Target: DUF695 domain-containing protein, from Sphingobacteriaceae (the sequence may be one domain of it).

Target sequence: MQNRYNVEPSEDGLTYTFTTRYDIKYHLALTTYQIGEVSAFSLSLYPDEEPQKVDYWIKNTVIKVIGDILNKESNVIFYICDSDDDRQDKRHLIFDYWYQKSSEHFYYISKYNHCFKSEHGYQINSSVLYNNQNPLDDFIIEEFKKALEYS

Starting binder, a minibinder of 94 residues: MPLRVTSPSVEIRLEPNDEIIVYVNLGGGGSIRFRITVRHRHQLRNALRFLRHLARPPDRRIFVVLPDGSVVEIPKDIDKSLRIEGNRLVVRER

The two are predicted to dock like this:
């Protein structure tokens, strides 16, 4: 068993909660974006109170939830940040960093990274995590690129 | 029913249920439709962040369709006009 917390899903399946060993309750909320037949999810993680200590079990917990979501072939997870939102850049990087450093690499998950930089220096970084067997992976990747790119 | 806009735009439809329908019109006749399920405040925050990203392209005009069917064009800095109140997005003037 990896060092991670057990999560409690909400009745609608759109939120997961867990309480840490430091008695802090976390909410991992899913926002569902339906594009054609694809259900894409974005994640947000927020505690009920600010943590005072680093807790590696939280990372492992989130990675496990990502793996569980993407075990369904039709599911997609994405995260986006832009250069005008420096706090959002750190949030995008932390999810990407957590996934790269996970000891639990899911053989069925692929990652597509997209970086768009405008002529004015504005930059968007996006990542799409998807199941290797997703028949609509090219579709969803192209839809997000079209939605986010400048012409 | 989307607006008949052929220029680059984002149309944000605030549905009476727990949904936001978004049309991204690409200006070449193509469009992308997102249906966003928002039941909790943090989902609304994620949705608003996503809408900010969609609004970034400088040539996109931003339209909000209210639950009563009325249409409002809002500024590119959508946070000046779209606010979270309770468990829904609302349009505020200014």
């Amino acid at each position: 068993m990896q060092n991670r917390y057990n999560v409690e899903p909400s009745e609608d399946g759109l939120t997961y909660t867990f309480t840490t060993r430091y008695d802090i309750k976390y909410h991992l909320a899913l926002t569902t974006y339906q594009i054609g037949e694809v259900s894409a999810f974005s994640l947000s993680l927020y505690p009920d109170e600010e943590p005072q200590k680093v807790d590696y079990w939280i990372k492992n917990t989130v990675i496990k939830v990502i793996g569980d979501i993407l075990n369904k072939e039709s599911n997609v997870i994405f995260y986006i940040c832009d250069s005008d939102d420096d706090r959002q850049d750190k949030r995008h990087l932390i999810f990407d960093y957590w996934y790269q450093k996970s000891s639990e690499h899911f053989y069925y998950i692929s990652k597509y990274n997209h970086c768009f930089k405008s002529e004015h220096g504005y930059q968007i970084n996006s990542s799409v995590l998807y199941n290797n067997q997703n028949p609509l992976d090219d579709f969803i990747i192209e839809e997000f690129k079209k939605a986010l790119e400048y012409s | 029913m989307p607006l008949r806009v052929t220029s680059p735009s984002v149309e944000i439809r605030l549905e009476p249920n727990d949904e936001i329908i978004v049309y991204v019109n690409l200006g070449g006749g193509g469009s992308i439709r997102f249906r966003i399920t928002v039941r909790h405040r943090h989902q609304l925050r994620n949705a608003l962040r996503f809408l900010r990203h969609l609004a970034r392209p400088p040539d996109r005009r931003i339209f909000v369709v209210l639950p009563d069917g009325s249409v409002v064009e809002i500024p590119k800095d959508i946070d000046k006009s779209l606010r979270i109140e309770g468990n829904r997005l609302v349009v505020r003037e200014r």

The structures and the outcomes below are all computed; nothing here has been checked by experiment.

## Round 1: positions 32, 40 and 50

The mutations are I to R at position 32, H to T at position 40 and F to L at position 50. The predicted effect is strongly negative, so all three are dropped and the parent sequence stays as it was. In the parent sequence, I32 sits on a binder strand and packs against target E143, K146 and A147, while F50, on the first helix, fills a pocket lined by target Y33, F78, I80 and F144. H40 makes only slight contact with target T15. In the new model R32 reaches the backbone of target A147 and Y150 instead, L50 keeps much of the pocket but loses F144, and T40 touches nothing steadily. The whole binder shifts, and L26 and F34 lose contacts too. A likely factor is the charge on R32, which replaces a greasy side chain, though the round cannot separate the three mutations.

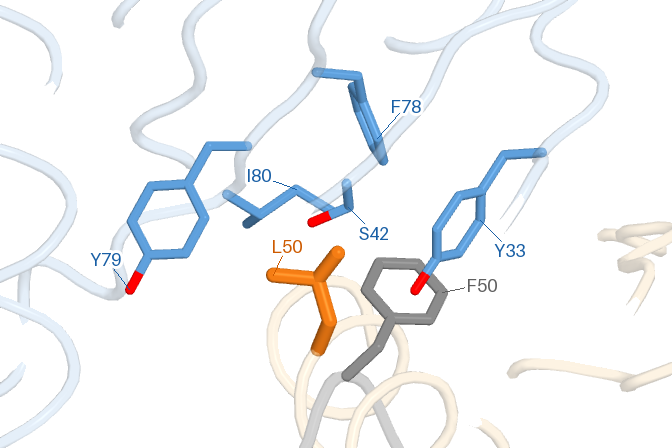
F to L at position 50, with the old side chain in gray, the new one in orange and target residues Y33, S42, F78, Y79 and I80 in blue; the old binder is laid onto the new pose. Dashes in these pictures mark polar contacts in a single prediction; some don't hold up in repeat predictions, and the text doesn't count them.

## Round 2: positions 35 and 46

Here R becomes I at position 35 and N becomes F at position 46. The variant is much less likely to bind, by the model, and neither mutation is kept. R35 lies on a strand that pairs with the target, backbone to backbone, at Q34. N46 is on the first helix, where its side chain hydrogen-bonds to target T31 and S44 and its backbone to Y33. With both mutations in place the model no longer settles on a trustworthy placement, so the new contacts can't be read. One plausible reason is that phenylalanine, which has no hydrogen-bonding group on its side chain, suits the polar T31 and S44 poorly.

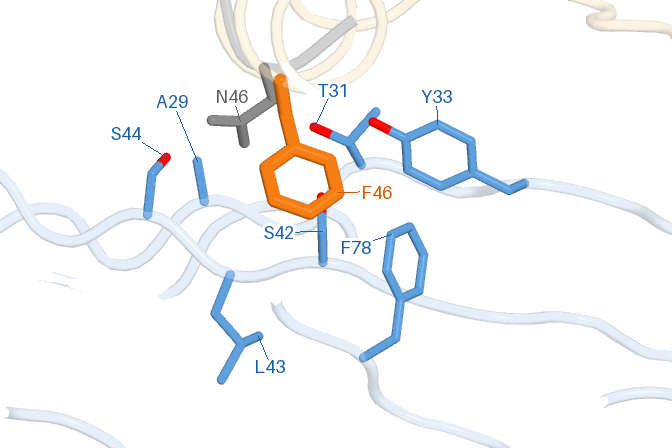
N to F at position 46, laid onto the earlier design's pose, near target residues A29, T31, Y33, S42, L43, S44 and F78.

## Round 3: positions 53 and 57

This round puts W at two places: H to W at position 53 and P to W at position 57. Computed binding goes down sharply, and the parent sequence is unchanged. H53, on the first helix, packs on target I80 and D82 and hydrogen-bonds to D82. P57, in the loop that follows, rests on target Y150. The model finds no reliable arrangement for the double variant. Tryptophan is far bulkier than histidine or proline, so crowding may be the trouble, but either mutation could be the one at fault.

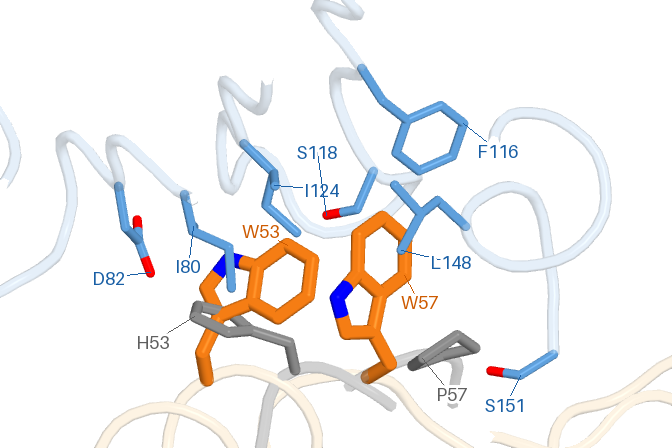
H to W at position 53 and P to W at position 57, near target residues I80, D82, F116, S118, I124, L148 and S151.

## Round 4: positions 32, 43 and 46

Three side chains are trimmed or swapped: I to V at position 32, Q to N at position 43 and N to V at position 46. The result is a much poorer predicted binder, and the three are set aside. Q43 sits on the first helix, one turn before N46; it hydrogen-bonds to the backbone of target L30 and packs on T31. I32 covers target E143, K146 and A147. The docked position is lost to the model's confidence, so no new contacts can be described. Both N43 and V32 are shorter than what they replace, which may leave them short of their partners; V46 also gives up the polar group of N46.

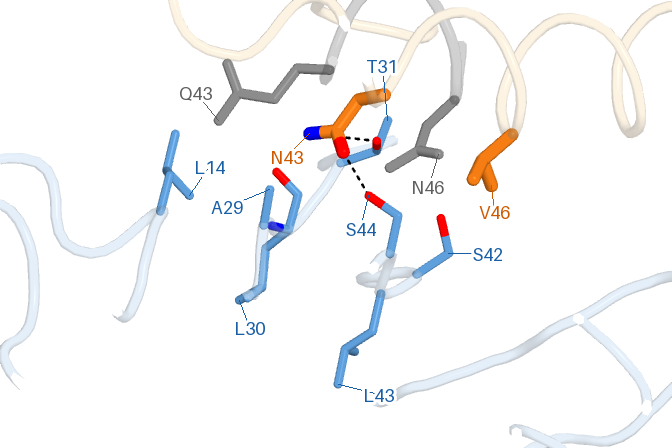
N to V at position 46 and Q to N at position 43, near target residues L14, A29, L30, T31, S42, L43 and S44.

## Round 5: positions 32, 34 and 56

The mutations are I to W at position 32, F to Q at position 34 and R to M at position 56. By the model this is expected to be a far weaker binder, and the parent sequence carries on without them. F34 is a strand residue that packs on target I35, F144 and A147, next to the patch I32 covers. R56, at the end of the first helix, forms a salt bridge with target D84 and also contacts Y122. After the change no dependable pose remains. Glutamine is a polar side chain placed against greasy neighbors, which probably hurts, yet W32 and M56 change at the same time.

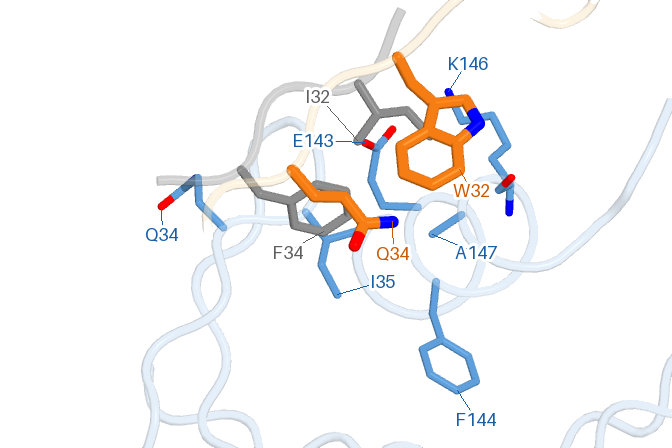
I to W at position 32 and F to Q at position 34, near target residues Q34, I35, E143, F144, K146 and A147.

## Round 6: positions 46 and 59

N becomes D at position 46, and D becomes G at position 59. The predicted effect is strongly negative; both residues revert. D46 still hydrogen-bonds to target S44, but the contacts with T31 and Y33 are gone. Position 59, in a loop, has no steady target contact before or after. The binder also moves: F34 now packs on target Y33 and H40 on Y46, while L26 leaves K146 and I32 leaves both E143 and K146. The large drop goes along with this wider loss, and the contacts don't show which mutation sets it off.

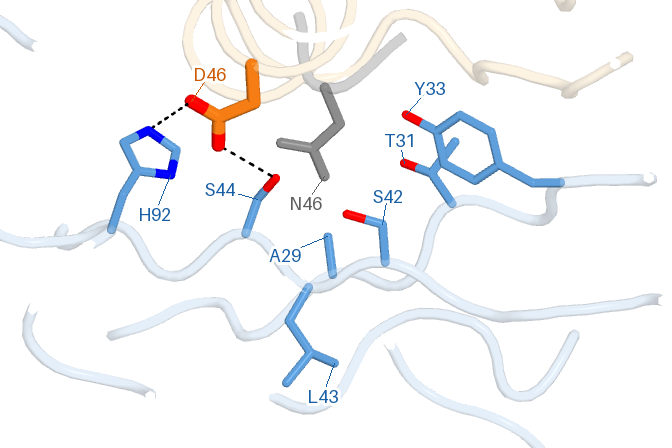
N to D at position 46, near target residues A29, T31, Y33, S42, L43, S44 and H92.

## Round 7: positions 43 and 60

Q goes to D at position 43 and R to K at position 60. The variant is a much worse predicted binder, so Q43 and R60 remain. In the parent sequence R60, a loop residue, hydrogen-bonds to the backbone of target K146 and A147. K60 loses those bonds and only grazes F116 and L148. D43 hydrogen-bonds to T31 but no longer reaches the backbone of L30. The pose shifts as well, with L26, I32 and R35 each losing a contact, while P58 gains H120 and Y122. Lysine keeps arginine's positive charge, so charge alone is unlikely to be what matters at position 60.

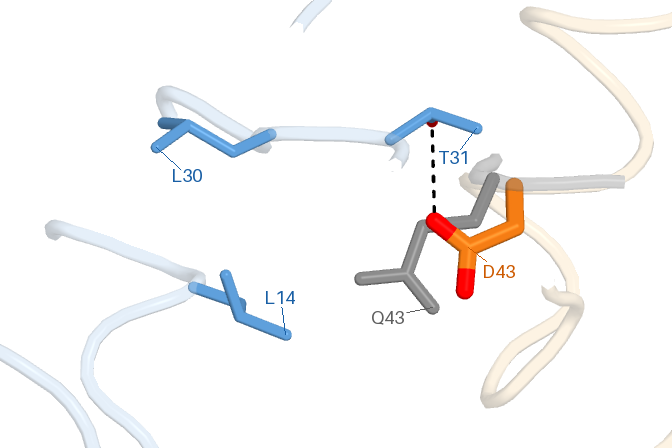
Q to D at position 43, near target residues L14, L30 and T31.

## Round 8: positions 39, 46 and 57

This variant carries R to E at position 39, N to Y at position 46 and P to Q at position 57. It is much less likely to bind, by the model, and nothing is carried forward. R39, in the loop before the first helix, forms a salt bridge with target D12. E39 puts a negative charge close to that same negative residue, and repulsion there is a reasonable suspect. Y46 packs on target S44 and H92 without the old hydrogen bonds. Q57 trades Y150 for L148, including a hydrogen bond to its backbone. Elsewhere, R56 loses its salt bridge with D84.

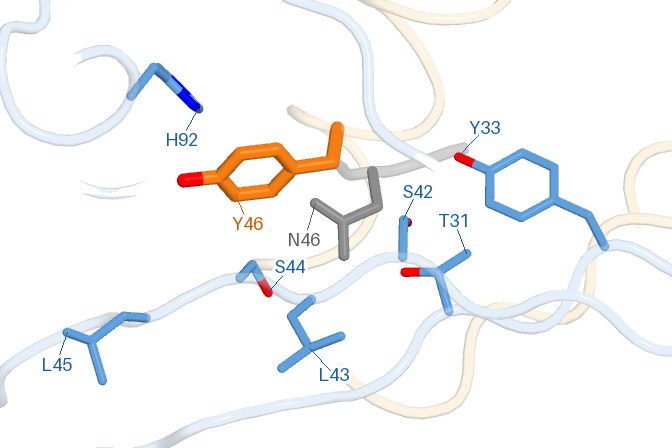
N to Y at position 46, near target residues T31, Y33, S42, L43, S44, L45 and H92.

## Round 9: positions 19, 38 and 40

The mutations are E to D at position 19, V to P at position 38 and H to N at position 40. Computed binding goes up, and all three join the parent sequence. D19 and P38 have no steady contact with the target, as was true of the residues they replace. N40, in the loop leading into the first helix, gains a hydrogen bond to target T15, which H40 barely reached. N46 also picks up a hydrogen bond to target Y33, while R35 stops packing on Q34. The new bond from the small, polar N40 may help, but the three mutations arrive together and none can be given the credit alone.

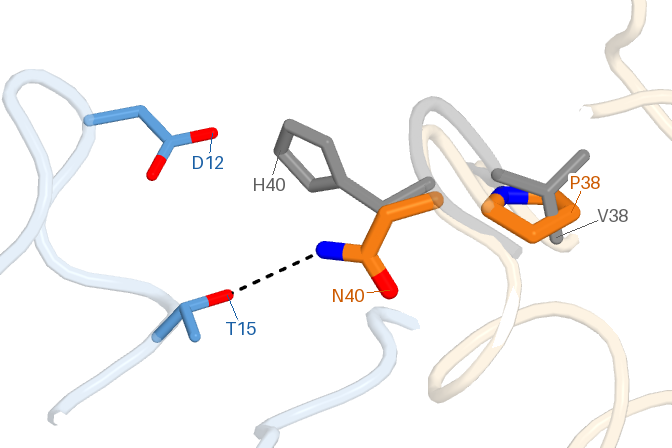
H to N at position 40 and V to P at position 38, near target residues D12 and T15.

## Round 10: positions 32, 41 and 46

I to Y at position 32, R to K at position 41 and N to M at position 46 are tried on the updated parent sequence. The predicted effect is strongly negative, and the three are discarded. Y32 finds plenty to touch: it packs on target I35, G36 and A147 and hydrogen-bonds to E143. Position 41 faces no steady partner either way. M46, however, only packs on S44, where N46 had hydrogen bonds to T31, Y33, S42 and S44. The pose shifts, and R49, R56 and P57 all lose contacts. A greasy methionine among polar partners is a likely weakness, although Y32 may be what displaces the binder.

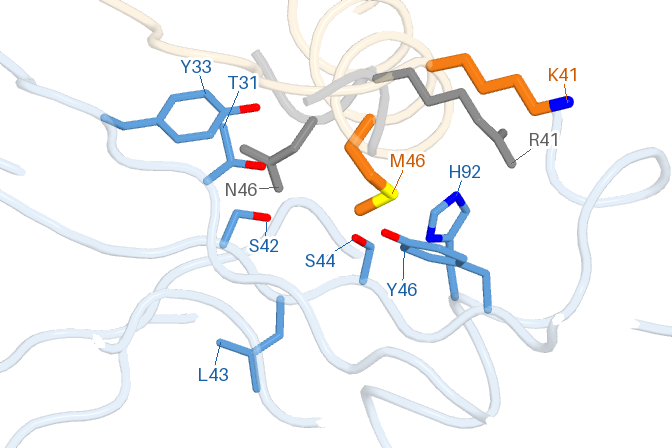
N to M at position 46 and R to K at position 41, near target residues T31, Y33, S42, L43, S44, Y46 and H92.

## Round 11: positions 36 and 47

I becomes Y at position 36 and A becomes M at position 47. This is expected to be a far weaker binder, and the parent sequence keeps I36 and A47. I36 lies on the binder's edge strand and packs on target Y33; A47, on the first helix, lightly touches the same residue. No trustworthy pose comes out of the model. Both replacements are larger, and both sit near Y33, so a lack of room is a fair guess.

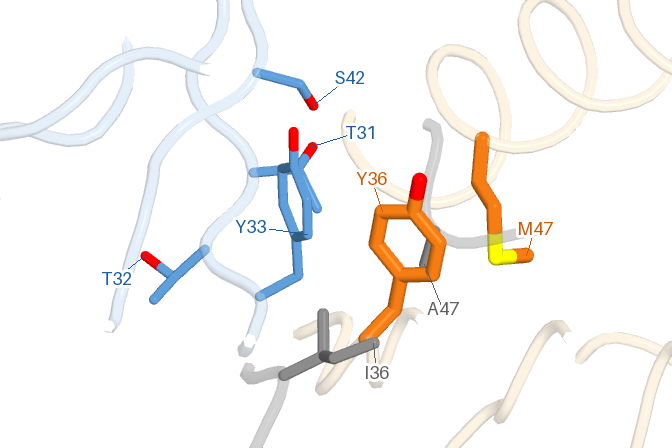
I to Y at position 36 and A to M at position 47, near target residues T31, T32, Y33 and S42.

## Round 12: positions 36, 49 and 50

The changes are I to V at position 36, R to H at position 49 and F to L at position 50. Computed binding falls by a large margin, and the parent sequence is kept. V36 still packs on target Y33. R49, on the first helix, had a hydrogen bond to the backbone of I80 and a salt bridge with D85; H49 merely brushes I80 and H92. L50 holds on to Y33 but loses F78 and I80. The binder shifts, and H53 and R56 swap or lose partners. Leucine is smaller than phenylalanine and not aromatic, which may leave the pocket underfilled, though the loss of R49 is just as open to blame.

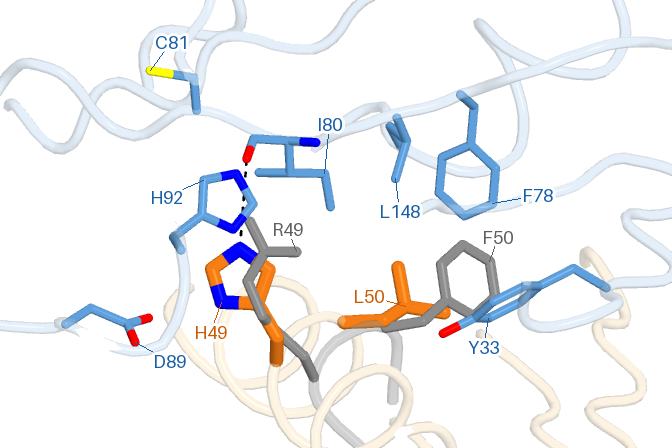
R to H at position 49 and F to L at position 50, near target residues Y33, F78, I80, C81, D89, H92 and L148.

## Round 13: positions 43 and 60

Position 43 goes from Q to Y, and position 60 again goes from R to K. The pair makes a much poorer predicted binder, so neither stays. Q43 binds the backbone of target L30 and packs on T31, and R60 binds the backbone of A147. The model offers no convincing pose to compare with these. Tyrosine is bulkier than glutamine and may not fit beside L30 and T31, but K60 is also present in an earlier losing variant, so the blame stays shared.

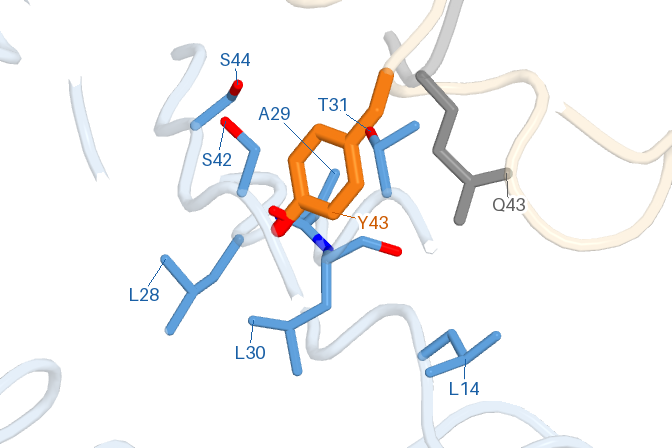
Q to Y at position 43, laid onto the earlier design's pose, near target residues L14, L28, A29, L30, T31, S42 and S44.

## Round 14: positions 26 and 41

L to M at position 26 is paired with R to M at position 41. By the model the variant is much less likely to bind, and the parent sequence is untouched. L26 is a loop residue packing on target K146. R41, on the first helix, has no steady contact with the target. The pose becomes unreliable. Methionine is hydrophobic like leucine, so the contacts give no clear reason for so large a drop.

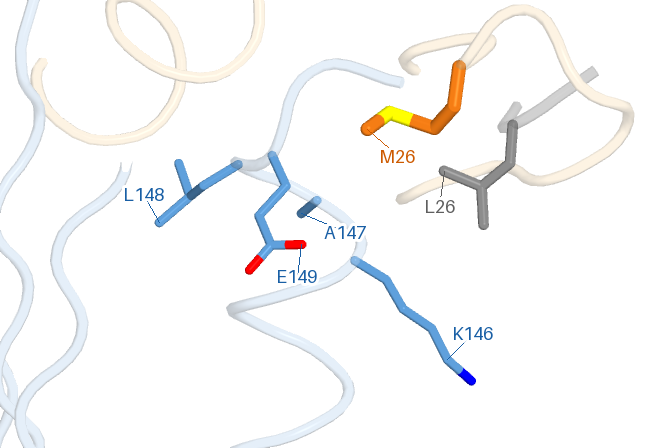
L to M at position 26, laid onto the earlier design's pose, near target residues K146, A147, L148 and E149.

## Round 15: positions 46 and 60

N is changed to Y at position 46 and R to Q at position 60. The predicted effect is strongly negative, and both are rejected. Y46 packs on target S42 and S44 but makes none of the hydrogen bonds N46 had. Q60 has no steady contact, whereas R60 held the backbone of A147. The pose shifts: L26 moves to Y150, I32 loses K146, and P57 loses Y150. Glutamine is shorter than arginine and uncharged, which may be why it fails to hold on here.

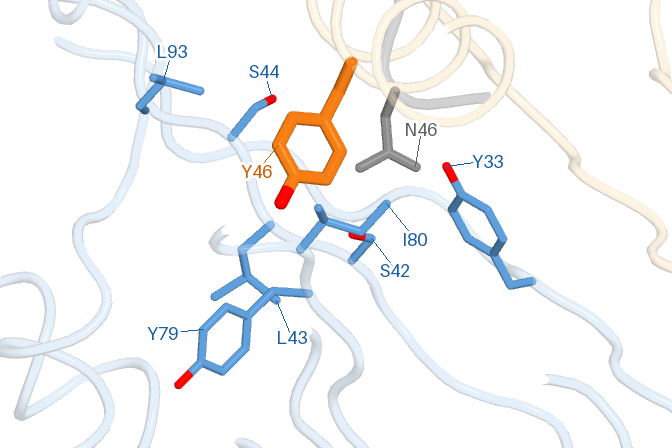
N to Y at position 46, near target residues Y33, S42, L43, S44, Y79, I80 and L93.

## Round 16: positions 26 and 43

L becomes F at position 26 and Q becomes K at position 43. Computed binding drops steeply, leaving the parent sequence in place. L26 packs on target K146, and Q43 holds the backbone of L30. Neither contact can be followed into the variant, because its placement is not dependable. The added positive charge of K43 or the larger ring of F26 could be responsible; nothing here tells them apart.

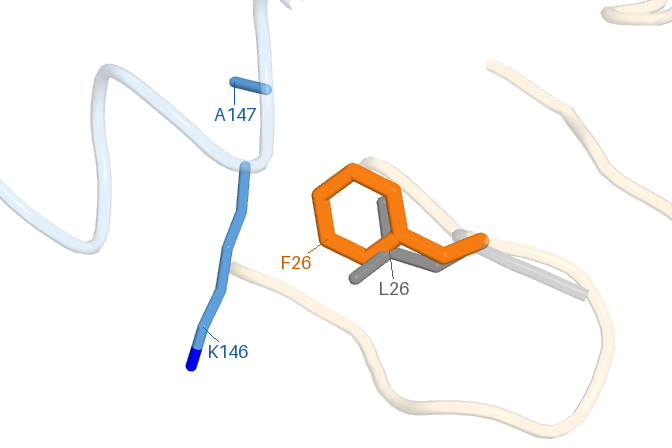
L to F at position 26, laid onto the earlier design's pose, near target residues K146 and A147.

## Round 17: positions 29 and 46

The mutations are G to R at position 29 and N to E at position 46. The variant is a better predicted binder, and both mutations are carried forward. R29, in a loop, comes only lightly near target S151, where G29 had no steady contact. E46 gives up the hydrogen bonds of N46 and sits loosely beside target Y33, S42, L43 and S44. Around it, T37 gains a hydrogen bond to the backbone of T32, N40 one to Y46, and Q43 one to T31. These gains fit the better result, but the direct contacts of E46 don't explain it, and the share of each mutation is unknown.

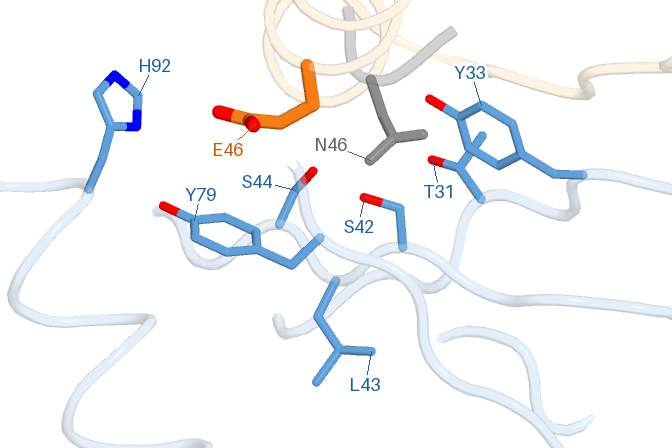
N to E at position 46, near target residues T31, Y33, S42, L43, S44, Y79 and H92.

## The overall best

The best design is the one from round 17, which adds D19, R29, P38, N40 and E46 to the starting binder. It is predicted to bind better than the start.

Final sequence: MPLRVTSPSVEIRLEPNDDIIVYVNLGGRGSIRFRITPRNRHQLREALRFLRHLARPPDRRIFVVLPDGSVVEIPKDIDKSLRIEGNRLVVRER

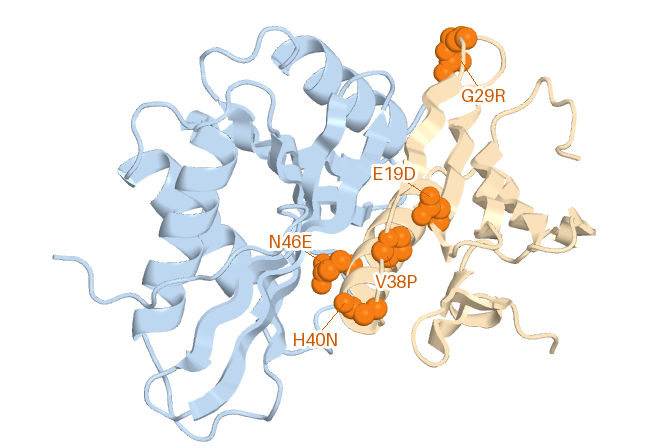
The whole final complex, with the target in pale blue, the binder in pale orange and the side chains that differ from the start as orange spheres.

## What this target wants from a binder

The predictions favor a greasy core. F50 sits among target Y33, F78, I80, F144 and L148, and both variants with leucine there do much worse, always with other mutations alongside. I32, F34 and I36 cover target residues from Y33 and I35 to F144 and A147. R, V, W and Y at position 32, Q at 34, and V and Y at 36 all appear only in losing variants.

Around that core, the model favors side chains that reach the target's backbone: Q43 to L30, R49 to I80, and R60 to K146 and A147. N, D, Y and K at position 43, H at 49, and K and Q at 60 all come with large predicted losses, so keeping these residues is the safer choice. Prolines at 57 and 58 lie against Y150; W or Q at 57 fares badly in company.

Position 46 is less simple. F, V, Y and M all lose, which argues against hydrophobic or aromatic side chains beside T31, S42 and S44. D loses too, yet E wins together with R29, so a negative charge by itself is neither the cure nor the problem.

In the loop before the first helix, P38 and N40 come with a predicted gain, shared with D19. A negative charge at 39, facing D12, is best avoided. Since nearly every variant combines mutations, the most useful next step is to test them one at a time.